Biochemist: The target is a bacterial ribonuclease P protein component: MSPLSWPRSRRLLASSRFTACYEQGRKFYTRHFVLFVLSRVDAGEGLRLGLTVSRKVGRAVRRNRIRRVLREFFRLHQEDIDRPFDIVVVPKRNLDPKTVDLALVEQEFPPVLSRVLREAPAAAHHERP

The starting binder is a nanobody, numbered sequentially: EVQLVESGGGLVQAGGSLRLSCAASGFDDYLSFTGWYRQAPGKQRVVVASILEDGNTDYSNSVKGRFTISRDNAKNTVYLQMNSLKPEDTAVYYCAKTVLTDDDSDFEFYKYWGQGTQVTVSS

The predicted pose of the binder on its target:
Amino acid sequence: MSPLSWPRSRRLLASSRFTACYEQGRKFYTRHFVLFVLSRVDAGEGLRLGLTVSRKVGRAVRRNRIRRVLREFFRLHQEDIDRPFDIVVVPKRNLDPKTVDLALVEQEFPPVLSRVLREAPAAAHHERP
Amino acid sequence: EVQLVESGGGLVQAGGSLRLSCAASGFDDYLSFTGWYRQAPGKQRVVVASILEDGNTDYSNSVKGRFTISRDNAKNTVYLQMNSLKPEDTAVYYCAKTVLTDDDSDFEFYKYWGQGTQVTVSS
């Protein structure tokens, strides 16, 4: 079995999609992160992930390490949340960037992702009583 | 207290270049995104170029390859380098800054607009 991949199709790239998540998405909170979640109605499959790390968190090397850890978590757990969501993850100001590792993210994200799966609307609610 | 000031507009011949600047002051932002928009007479204001917090850029198809957005964080200024200008680029150009402030625990973004700068491209 090859390792789980993280192809370009899993990455949120266009600035318009980030803006849509911020303006139209639902917010979900962990201790140190905010997730902006927007359900897609288009033909695209699965999760697309955007990561926004404030320049106030630290220098580029530190910010890129945070991005790498977050991508690694989502890469390893992508089957658990394989829904047509655009998700932007933003660290809160209370995050100490020196503490970020996979263990921290593994503690914080599974409970919030369960909430996302329960509470974020599906892209199509066409069923009528 | 917050301000966005555009500069660099003017009249230019087709094929020429202009560099627009958007200087920001008074912002205490945790996150920000800056975009250049334009509005031709009788048309809607549309996005031309944007730069995200991480420095990634995006362009409308009509300006790709001709316009470049860039940022100087030390000067709190975002630029739009416009090359190979065409008469259809004639518009009022606005910068807009979408901001999450340091104090906002609810993660609500606010958008601020500059006053606009006229770009006129003659044939």

Where does it sit?

Structural biologist: Across target helices bearing S15, F18 and Y22, strands bearing K27, Y29, F36 and V90, and a basic patch around S54 comprising R55, K56, K92 and R93. All structures and outcomes here are computed predictions, not measurements.

Biochemist: In CDR3, F109 rests against target Y22 and F36. Would F109G tighten or loosen the grip?

Structural biologist: Loosen it, by prediction. Glycine makes no lasting contact, probably leaving those rings less covered.

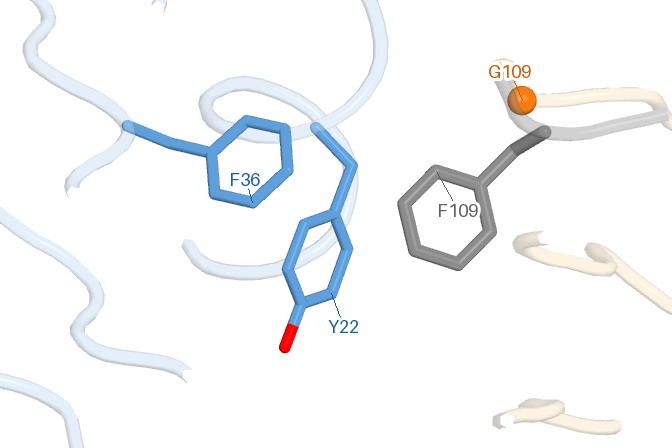
F109G beside target Y22 and F36, with the old side chain gray, the new orange and target residues blue. Here and below, any dashes link polar atoms that lie close in one sampled model; some don't hold up in repeat predictions, and the text doesn't count them.

Biochemist: In CDR1, Y30 touches target S54, P91 and R93, and L31 touches T52, S54 and V90. In CDR3, D103 is free and F107 meets target V34, F36 and K92. Do Y30D, L31S, D103S and F107W together hurt or help?

Structural biologist: They hurt predicted binding, and the pose shifts. W107 adds target V90 and D30 pairs with K56, but S31 and S103 hold nothing. Lost CDR1 packing may outweigh the gains.

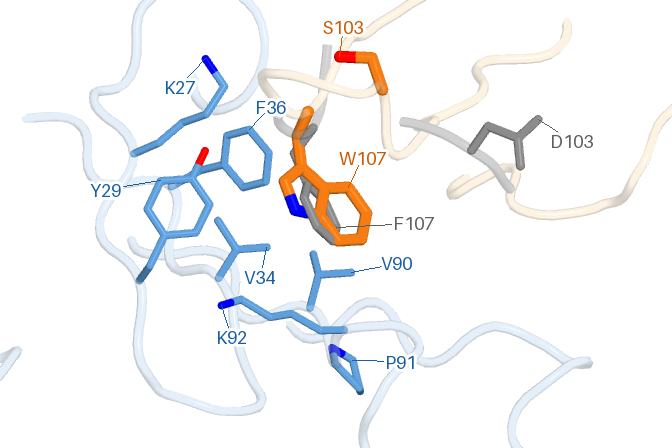
F107W and D103S, with target V34, F36, V90 and K92.

Biochemist: Is Y30D alone, replacing the ring against target S54 and R93, an improvement?

Structural biologist: No, a large predicted step backward. Aspartate only hydrogen-bonds to target S54, and neighboring contacts fall away. Apparently charge cannot replace the ring, even in this basic patch.

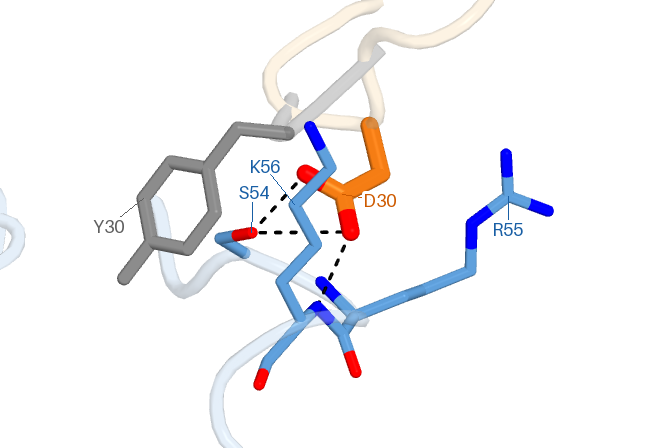
Y30D near target S54, R55 and K56, with the old binder laid onto the new pose.

Biochemist: F33 in CDR1 touches target Y22, D54 in CDR2 grazes L51 and R67, and D106 in CDR3 bonds through its backbone to K27 and Y29. Briefly: F33L, D54L, D106Y and binding?

Structural biologist: They are expected to impair it. L33 adds target T19, L54 reaches T52, and Y106 keeps the backbone bonds. These contacts don't explain the decline.

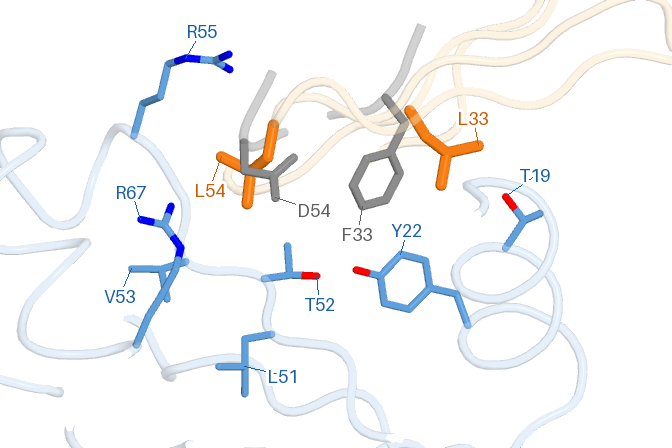
F33L and D54L, with target T19, Y22 and T52.

Biochemist: Binder D29 and D102 engage target K56, F33 touches Y22, and E108 pairs with K27. How would D29P, F33I, D102L and E108K change the grip?

Structural biologist: They loosen the modelled grip. P29 only brushes target K56, I33 keeps Y22, L102 meets R93, and K108 has no partner. Losing two salt bridges to a basic surface is a plausible cause.

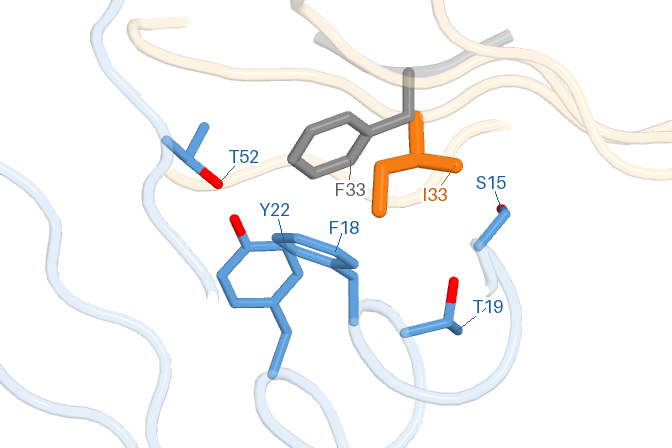
F33I among target F18, T19 and Y22.

Biochemist: In CDR3, D104 is free, D106 bonds to target K27 and Y29, and E108 pairs with K27. Say whether D104E, D106S and E108S hurt or help.

Structural biologist: They hurt, the prediction says. E104 stays free, S106 lets go, and S108 scarcely reaches target K27. The loop probably loses its hold on that strand.

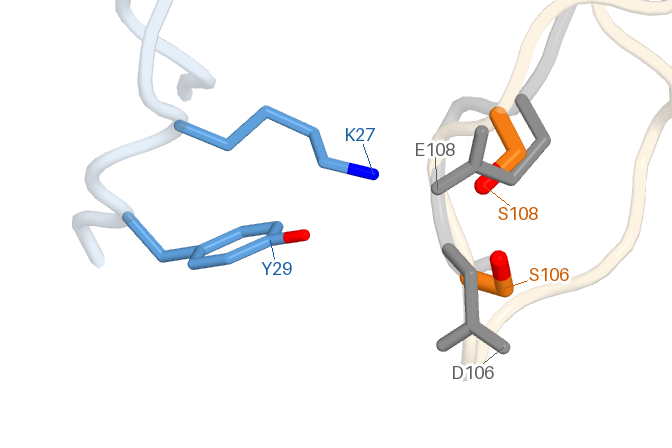
D106S and E108S beside target K27 and Y29.

Biochemist: Binder D29 bonds to target K56, L31 touches T52, S54 and V90, CDR2's L52 lies against S15 and F18, and D104 is free. Does the D29P, L31I, L52R, D104G mutant improve on the start?

Structural biologist: Yes, a predicted improvement, and all four edits enter the current lead. R52 keeps leucine's packing and adds hydrogen bonds to target S15 and the L13 backbone. I31 keeps its partners, P29 skims target K56, and G104 is free. Arginine's long stem and polar tip may explain the gain, though it isn't isolated here.

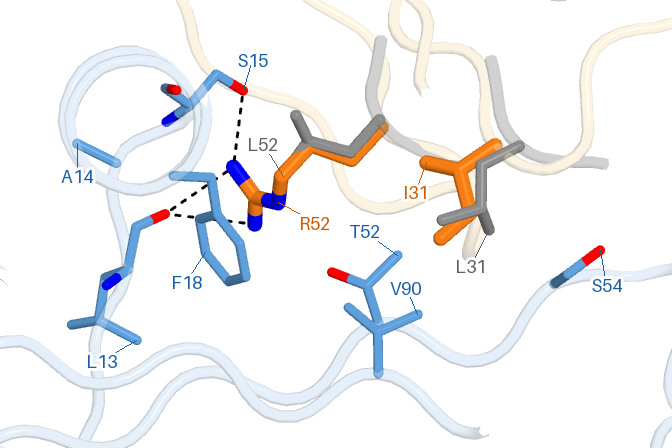
L31I and L52R, with target L13, S15, F18, T52 and V90.

Biochemist: Y30 now lies against target S54, K56 and R93 and bonds to P91. Briefly: Y30Q and binding?

Structural biologist: It greatly impairs predicted binding. Only its backbone bond to target S54 survives, suggesting that a flexible amide cannot fill the ring's space.

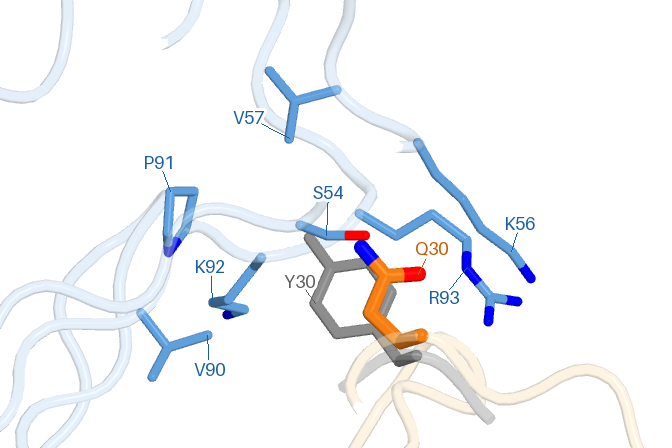
Y30Q among target S54, K56, P91 and R93.

Biochemist: Y30 occupies that same spot, R52 holds target L13, S15 and F18, and D102 now bonds to R93. Would Y30R, R52M and D102A tighten or loosen things?

Structural biologist: Loosen them sharply, as modelled. R30 puts positive charge beside target R93, M52 packs without hydrogen bonds, and A102 hardly reaches R93. Repulsion and lost bonds could both contribute.

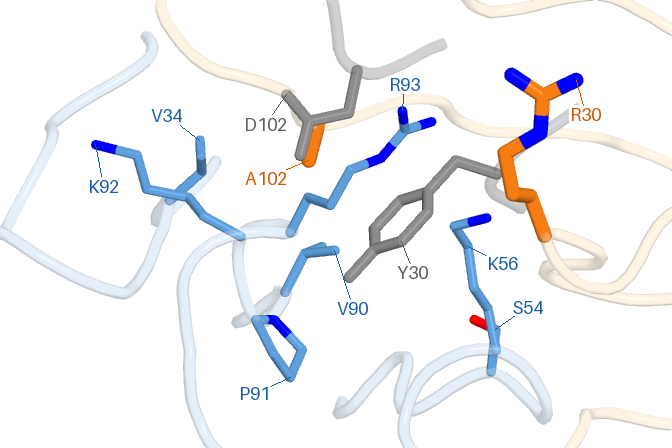
Y30R and D102A near target K56 and R93.

Biochemist: Binder F33 now touches target F18 and Y22. Does F33I alone hurt or help?

Structural biologist: It helps predicted binding and is carried forward. I33 keeps only target Y22, but I31 now reaches that ring too, and Y30 and D102 gain interactions with target R93. Perhaps the smaller side chain lets its neighbors settle. The earlier mutant containing F33I may have suffered from its other edits or its background.

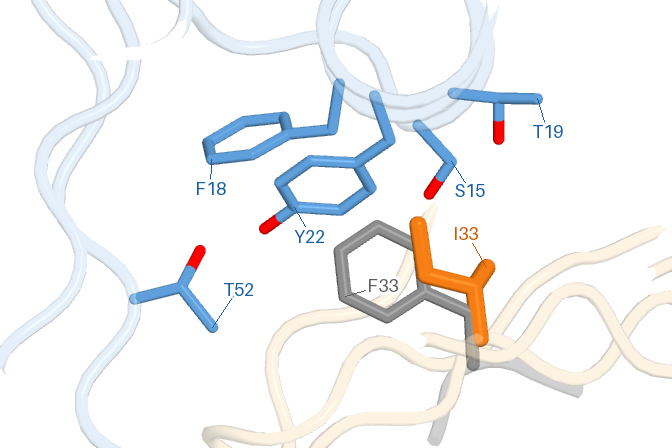
F33I beside target F18 and Y22.

Biochemist: Binder R52 bonds to target L13 and S15 and covers F18. Is R52S an improvement over the current lead?

Structural biologist: No, a big step backward in the prediction. Serine touches only target S15, and is presumably too short to span the other two.

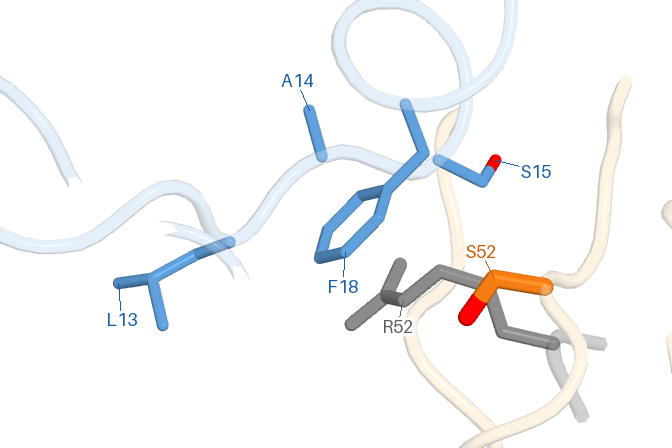
R52S beside target L13, S15 and F18.

Biochemist: Y30 contacts target S54, K56, P91 and R93. In CDR3, T98 touches target T19, and F109 touches T19, Y22 and E23. What do Y30W, T98F and F109Y do to binding?

Structural biologist: They improve it, by prediction, and all join the current lead. W30 extends its packing to target V57 and K92, F98 keeps T19, and Y109 keeps Y22 and E23. The broader indole probably fills its site better, but the credit can't be separated.

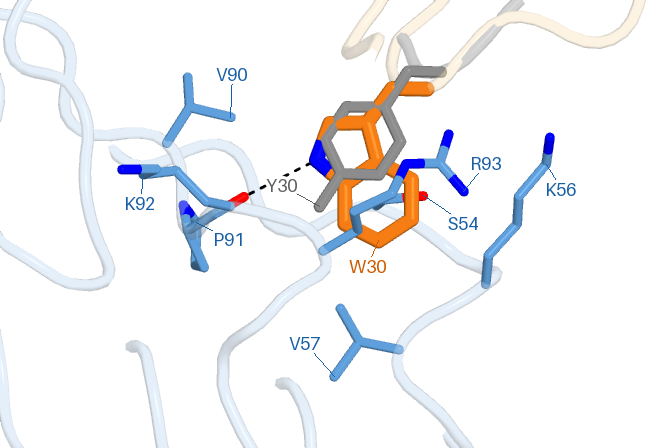
Y30W among target S54, K56, V57, K92 and R93.

Biochemist: E53 in CDR2 lies along target T52, S54 and R55, holding R55 by a hydrogen bond and a salt bridge. Would E53T tighten or loosen the grip?

Structural biologist: It is expected to loosen it. Threonine still touches target T52 and R55 but forms neither bond, likely lacking both reach and charge.

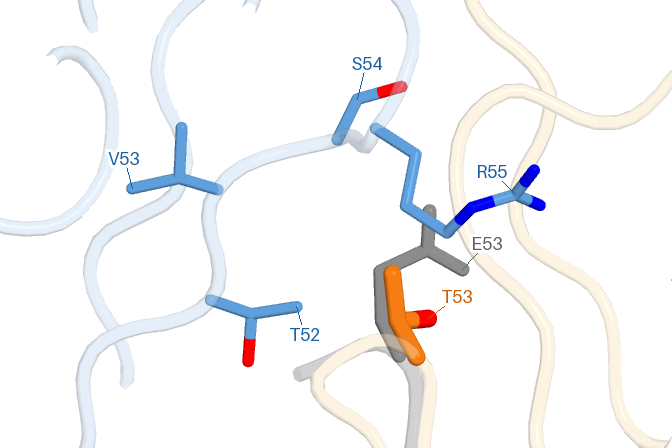
E53T beside target T52, S54 and R55.

Biochemist: Binder D28 pairs with target K56, D102 pairs with R93, W30 touches both of those, and I31 meets Y22, T52, S54 and V90. Do D28Y, W30E, I31H and D102Y hurt or help?

Structural biologist: They hurt predicted binding badly. Both tyrosines forfeit salt bridges, and H31 loses target Y22. E30 pairs with target R93, which apparently cannot repay those losses and the missing indole.

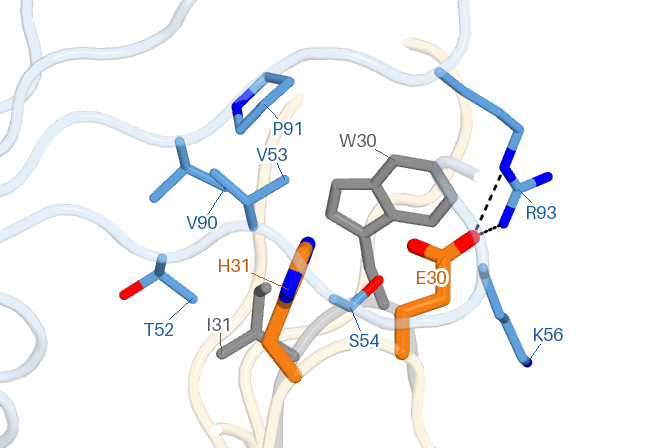
W30E and I31H among target T52, S54, K56 and R93.

Biochemist: S50 in CDR2 grazes target S15. In CDR3, F98 touches target T19, L100 touches Y22 and F36, and Y109 touches Y22 and E23. Is the S50G, F98M, L100F, Y109N mutant an improvement?

Structural biologist: No, a computed step backward. G50 and F100 keep the same partners, M98 moves to target Y22 and E23, and N109 nearly disengages. As with F109G, losing that ring may matter, though here it isn't isolated.

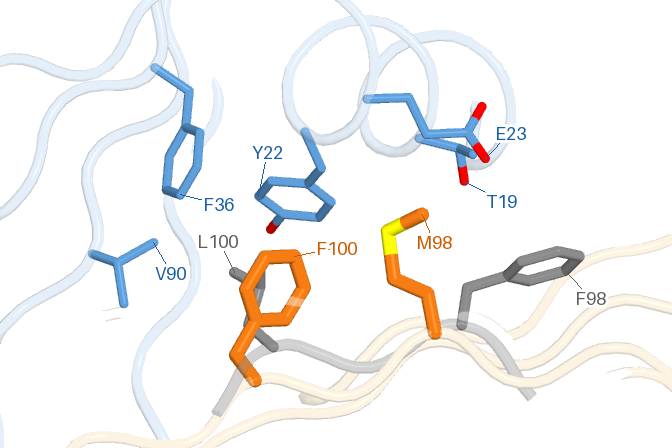
L100F and F98M, with target T19, Y22, E23 and F36.

Biochemist: Which design is best overall?

Structural biologist: The one carrying D29P, Y30W, L31I, F33I, L52R, T98F, D104G and F109Y, predicted to bind far better than the start: EVQLVESGGGLVQAGGSLRLSCAASGFDPWISITGWYRQAPGKQRVVVASIREDGNTDYSNSVKGRFTISRDNAKNTVYLQMNSLKPEDTAVYYCAKFVLTDDGSDFEYYKYWGQGTQVTVSS

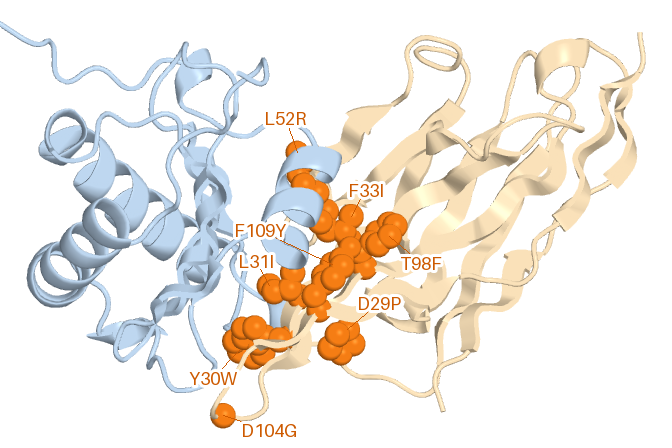
The final complex, target pale blue and binder pale orange, with side chains that differ from the start as orange spheres.

Biochemist: What does this target want from a binder?

Structural biologist: The predictions favor a large aromatic at binder position 30, against target S54, K56 and R93, and arginine at 52, spanning target L13, S15 and F18. They favor isoleucines at 31 and 33 and a ring at 109 around target Y22, while binder F107 covers target V34 and F36. Acids at binder 28, 53, 102 and 106 meet target K56, R55, R93 and K27 respectively, though only 53 is tested alone. They disfavor charged or amide side chains at 30, short ones at 52, 53 and 109, and stripping away the acids that face this basic surface.